The starting design was a nanobody set against a helical surface of a MarR family transcriptional regulator from Myxococcia.

Target sequence: MAMDWIEKLVESWTREEPTVNFASVPAMIRLARLGTLFEIFQHDVLEPFELTPGDYAVLAVLATHHRSGQPGALNPSRLHGQLRRSSGGMTKIMKRLEGAELIERTRDPEDGRGMLVTLTPRGLALHDRVFRAFGAASSRLLAPLSGEEQAELNRALKRTLDTLDAFEASGSRSRESRSSTT

Starting nanobody: QVQLVESGGGLVQTGDSLRLSCAASGRILIIYIMGWFRQAPGKERELVAAILVDVGIPYYADFAKGRFTISRDNAKNMLYLRMSSLKPEDTAVYYCAALLRESDPDEAENYDYWGQGTQVTVSS

Residues are numbered sequentially along each chain, not by an antibody scheme, and belong to the nanobody unless assigned to the target. All three binding loops took part. In CDR1, Leu29 and Ile30 rested on target Ile40. In CDR2, Leu52, Ile57 and Tyr59 covered a hydrophobic patch formed by target Trp5, Leu9, Trp13 and Ile29. In CDR3, Glu102 paired with target Arg30. Both CDR1 and CDR3 made backbone hydrogen bonds to target Arg33.

All structures, and the effect of every change, were inferred from computational prediction rather than measured.

## Glu102 to Gln

Predicted affinity for the Glu102 to Gln variant went down. The glutamate had formed a salt bridge with target Arg30 and lain against target Ile6, though close to the like charge of target Asp4. Neutral glutamine only grazed the two charged residues. Losing the salt bridge probably cost more than easing the repulsion gained.

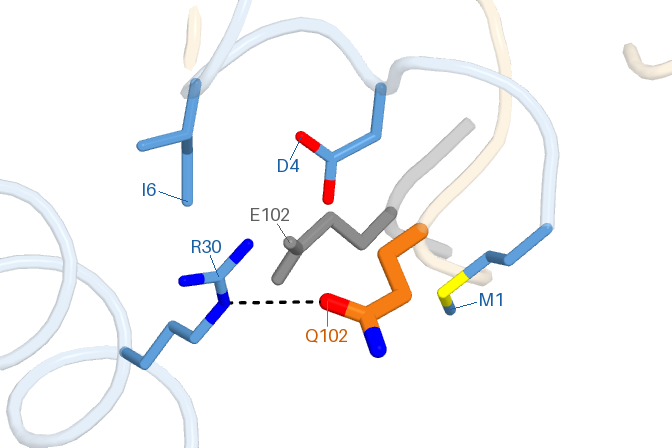
Glu102 to Gln, with the old side chain in gray, the new in orange, and target Asp4, Ile6 and Arg30 in blue. Throughout, dashed lines are the polar contacts of just the one model drawn; the text follows the consensus of the predictions, so the two can differ.

## Glu102 to Tyr

Once Glu102 was changed to Tyr, the modelled interaction was undermined. Tyrosine kept the contact with target Ile6 and hydrogen-bonded to target Asp4 and Arg30, but these bonds apparently could not replace a charge pair. The starting design remained the parent sequence.

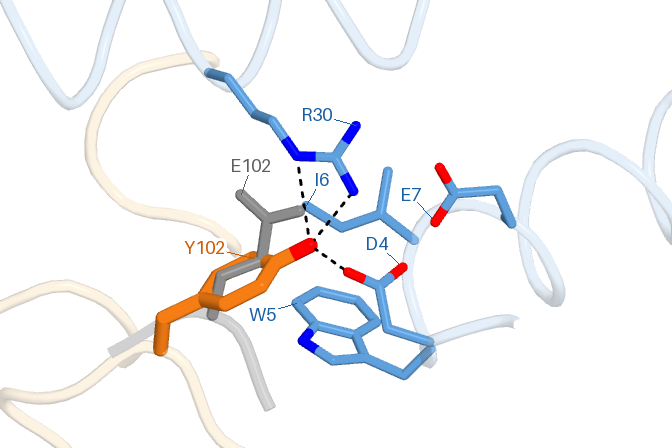
Glu102 to Tyr, beside target Asp4, Ile6 and Arg30.

## Ile30 to Arg, Ala50 to Ile

Changing Ile30 to Arg and Ala50 to Ile strengthened predicted binding. The arginine retained the backbone hydrogen bond to target Arg33 and the contact with target Ile40, and took over from Arg27 a salbridge-forming role with target Asp44. Its hydrocarbon stem and charged tip suited these adjoining nonpolar and acidic sites. Ile50 reached target Trp5, which Tyr59 left. Neither change could be credited alone, and both entered the parent sequence.

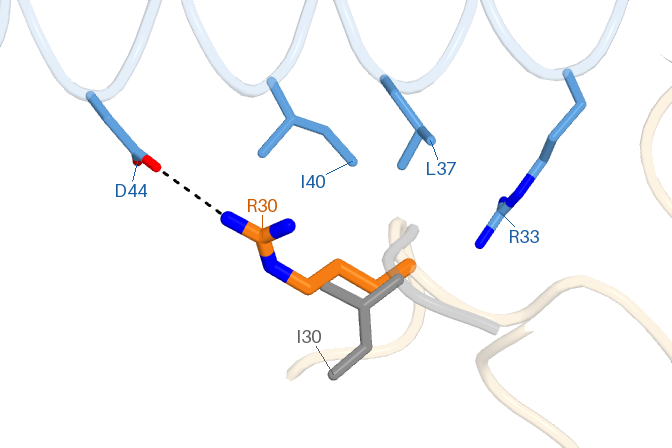
Nanobody Ile30 to Arg, beside target Arg33, Ile40 and Asp44.

## Tyr32 to Phe, Ser103 to Glu

The computed consequence of Tyr32 to Phe with Ser103 to Glu was essentially preserved binding. Either ring lay against target Arg33, suggesting that the hydroxyl mattered little, and position 103 still only brushed target Trp5. Neither change was kept.

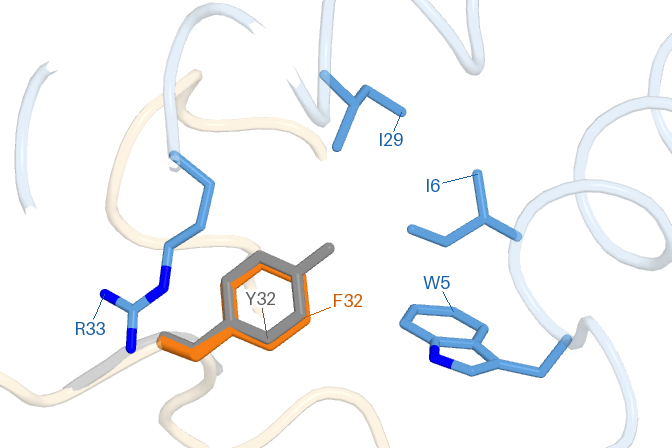
Tyr32 to Phe, near target Trp5, Ile29 and Arg33.

## Asp54 to Gln, Tyr59 to Lys

Predicted affinity for the variant combining Asp54 to Gln and Tyr59 to Lys stayed about the same. Gln54 gave up a salt bridge to target Arg33 and a hydrogen bond to target Thr36 but still touched both, while Lys59 maintained contact with target Leu9. New contacts elsewhere, including Tyr32 against target Trp5, may have compensated. The parent sequence stood.

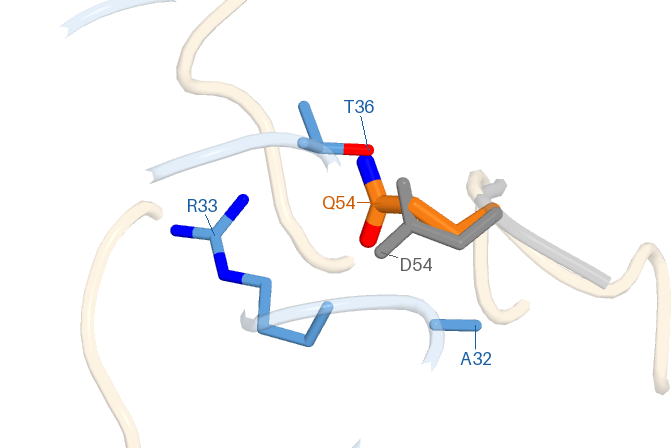
Asp54 to Gln, beside target Ala32, Arg33 and Thr36.

## Ile57 to Leu

Once Ile57 became Leu, the modelled interaction was strengthened. Both isomers rested on target Trp13 and Ile29, so their own contacts did not explain the gain. The loop may have settled differently: Val55 now met target Ile29 and the Pro58 backbone hydrogen-bonded to target Trp13, although Asp54 lost its salt bridge and Ile50 left target Trp5. Leu57 was carried forward.

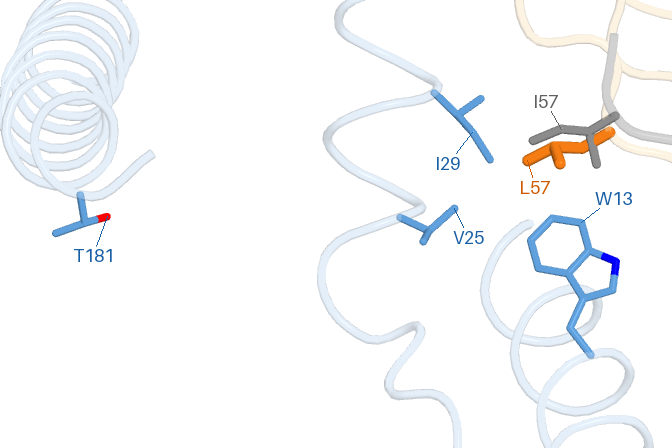
Ile57 to Leu, with target Trp13, Val25 and Ile29.

## Arg30 to Asn, Pro58 to Ala, Glu102 to Leu

Changing the nanobody's Arg30 to Asn, Pro58 to Ala and Glu102 to Leu greatly weakened predicted binding. The backbone hydrogen bonds at positions 30 and 58 survived, but the short asparagine reached neither Ile40 nor Asp44 of the target, and Leu102 could not pair with target Arg30. The lost salt bridges were a likely cause, though the changes were not separated. All were discarded.

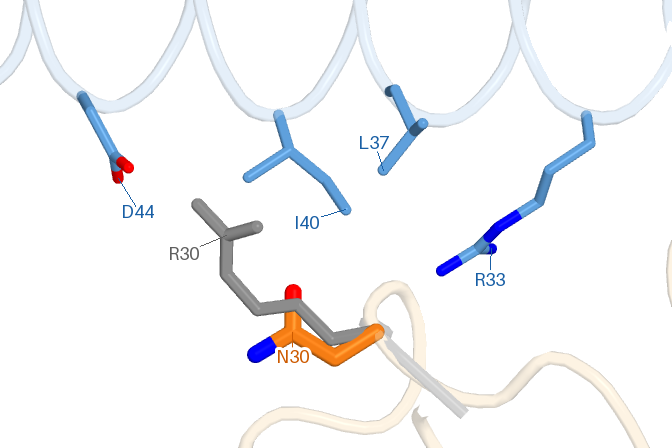
Nanobody Arg30 to Asn, with target Arg33, Ile40 and Asp44.

## Leu29 to Val, Tyr32 to Val

The predicted consequence of Leu29 to Val with Tyr32 to Val was much weaker binding. In the parent sequence, Leu29 had touched target Ile40, and Tyr32 had spanned target Trp5 and Arg33. The variant could not be placed reliably on the target and was dropped, leaving the missing ring a plausible but unproven cause.

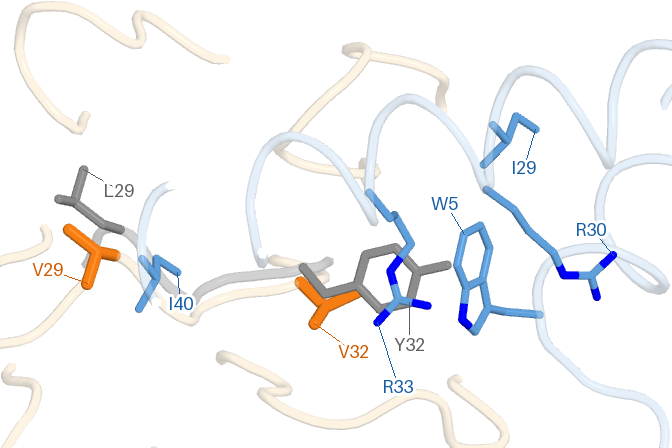
Tyr32 to Val and Leu29 to Val, with target Trp5, Arg33 and Ile40.

## Leu29 to Ile, Glu102 to Tyr

Predicted affinity fell for the variant carrying Leu29 to Ile and Glu102 to Tyr. Ile29 made only glancing contact with target Ile40. Tyr102 lay along target Asp4, Trp5 and Ile6, but again replaced the salt bridge to target Arg30 with a hydrogen bond. Charge seemed more valuable here than broad contact, and neither change was retained.

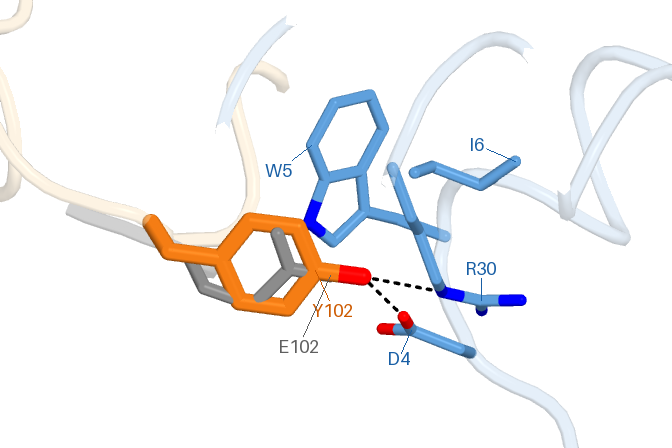
Glu102 to Tyr, among target Asp4, Trp5, Ile6 and Arg30.

## Tyr32 to Glu, Asp54 to Trp

Once Tyr32 became Glu and Asp54 became Trp, the modelled interaction was severely undermined. Both original residues had leaned on target Arg33, and Asp54 had hydrogen-bonded to target Thr36. Removing a ring at one site and adding bulk at the other may have spoiled the fit, but no dependable binding geometry emerged to show how. The variant was set aside.

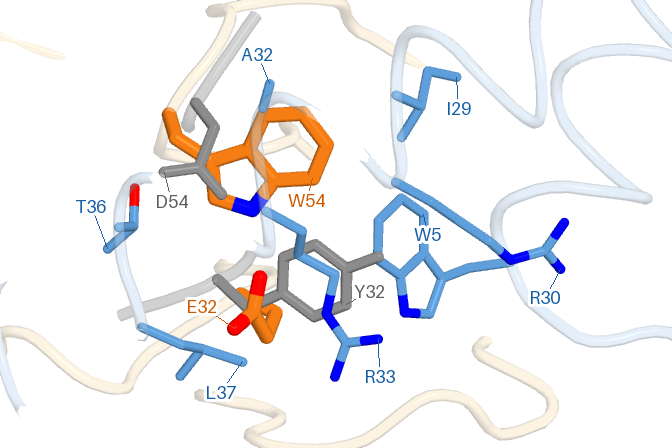
Asp54 to Trp and Tyr32 to Glu, with target Trp5, Ala32, Arg33 and Thr36.

## Tyr59 to Glu, Asp104 to Tyr

Changing Tyr59 to Glu and Asp104 to Tyr weakened predicted binding. Glu59 gained hydrogen bonds to target Ser12 and Trp13, and Tyr104 bonded to the backbone of target Met3. However, the salt bridge from Asp104 to target Lys8 disappeared, as did hydrogen bonds from Pro58 to target Trp13 and from Lys65 to target Ser12. The new bonds apparently did not repay these losses, and the parent sequence was kept.

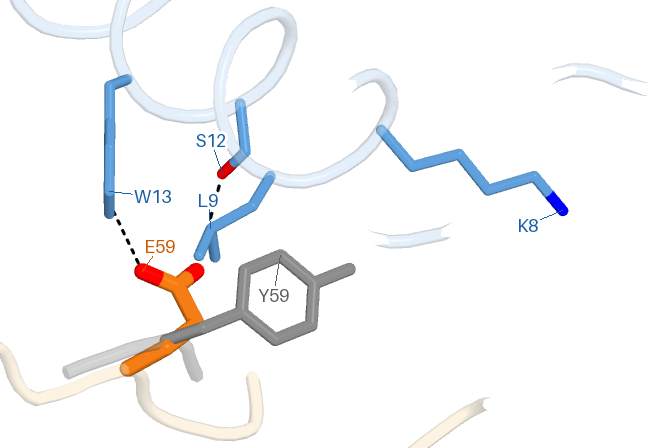
Tyr59 to Glu, beside target Leu9, Ser12 and Trp13.

## Leu29 to Ala, Leu52 to Phe, Glu102 to Asp

The computed consequence of Leu29 to Ala, Leu52 to Phe and Glu102 to Asp was stronger binding. Where Leu52 had rested only on target Ile29, the larger ring also reached target Trp5, Leu9 and Trp13. Asp102 preserved the salt bridge to target Arg30 and no longer sat close to target Asp4, while Ala29 largely withdrew from target Ile40. Fuller hydrophobic packing and reduced repulsion could each have helped. All three changes joined the parent sequence.

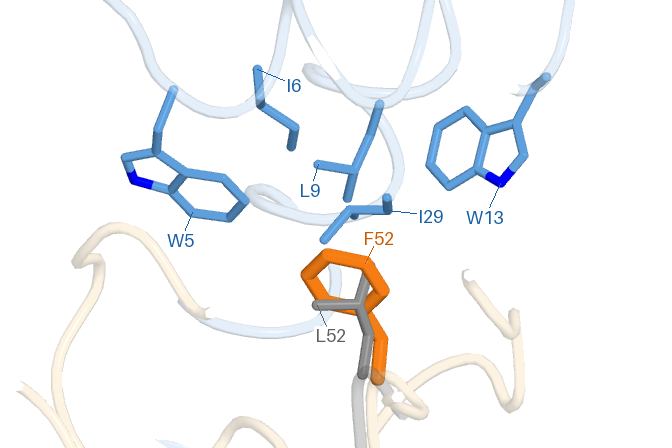
Leu52 to Phe, among target Trp5, Leu9, Trp13 and Ile29.

## Ser103 to His

Predicted affinity for the Ser103 to His variant was about unchanged. Like serine and glutamate before it, histidine scarcely met target Trp5, suggesting a peripheral position. Serine was retained.

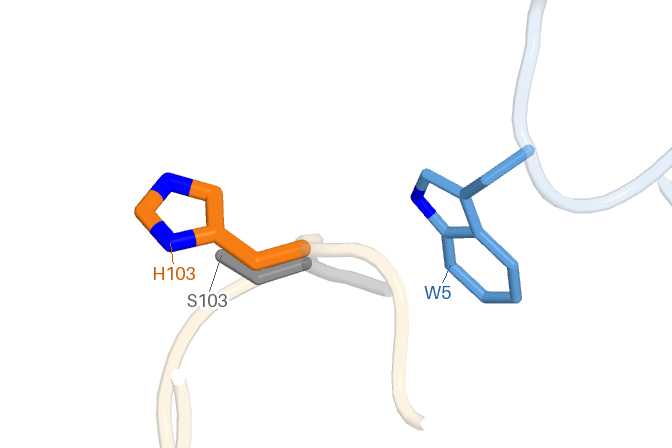
Ser103 to His, near target Trp5.

## Ile31 to Val, Ile50 to Ala, Leu57 to Ile

With Ile31 changed to Val, Ile50 to Ala and Leu57 to Ile, the modelled interaction remained much as in the parent sequence. Positions 31 and 50 had little contact to lose, and Ile57 covered target Trp13 and Ile29 as leucine had. Leucine's earlier advantage may therefore have depended on its neighbors. These changes were not adopted.

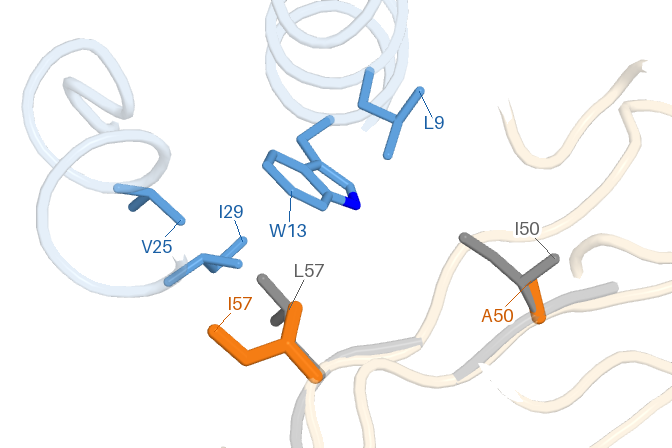
Leu57 to Ile and Ile50 to Ala, with target Leu9, Trp13 and Ile29.

## Tyr32 to Ala, Asp102 to Ala

Changing Tyr32 to Ala and Asp102 to Ala sharply weakened predicted binding. Ala32 lost contact with target Ile29 and hardly reached target Arg33, while Ala102 forfeited the salt bridge to target Arg30 and most contact with target Trp5. Phe52 and Leu57 also lost some of their packing, suggesting that one or both replaced residues had helped to seat CDR2. The variant was rejected.

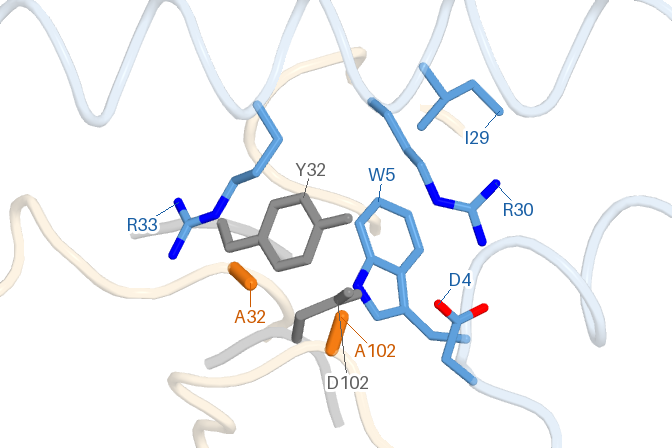
Asp102 to Ala and Tyr32 to Ala, with target Trp5, Ile29, Arg30 and Arg33.

## The resulting design

The best design carried Ala29, Arg30, Ile50, Phe52, Leu57 and Asp102. Its interface was modelled with confidence, and its predicted binding far surpassed that of the starting nanobody.

Final sequence: QVQLVESGGGLVQTGDSLRLSCAASGRIARIYIMGWFRQAPGKERELVAIIFVDVGLPYYADFAKGRFTISRDNAKNMLYLRMSSLKPEDTAVYYCAALLRDSDPDEAENYDYWGQGTQVTVSS

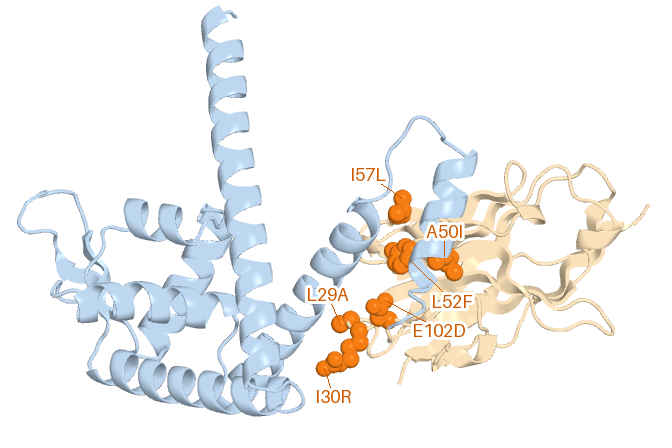
The whole final complex, with the target in pale blue, the nanobody in pale orange, and side chains that differ from the start as orange spheres.

The predictions favored a hydrophobic center bordered by charge pairs. At the center, an aromatic ring at position 52 and a branched aliphatic residue at 57 covered the patch of target Trp5, Leu9, Trp13 and Ile29, while a ring at 32 lay against target Arg33. Around them, the clearest preference was for an acid at 102, facing target Arg30. Arginine at 30, facing target Asp44, and aspartate at 104, facing target Lys8, also appeared favorable, although the evidence for these and for both rings came from combined changes.

Positions 31, 50 and 103 tolerated the substitutions tried. The predictions disfavored trading salt-bridging residues at 30, 102 or 104 for neutral ones, even when new hydrogen bonds formed, and every variant lacking a ring at 32 fared far worse, including the one that also placed bulky tryptophan at 54.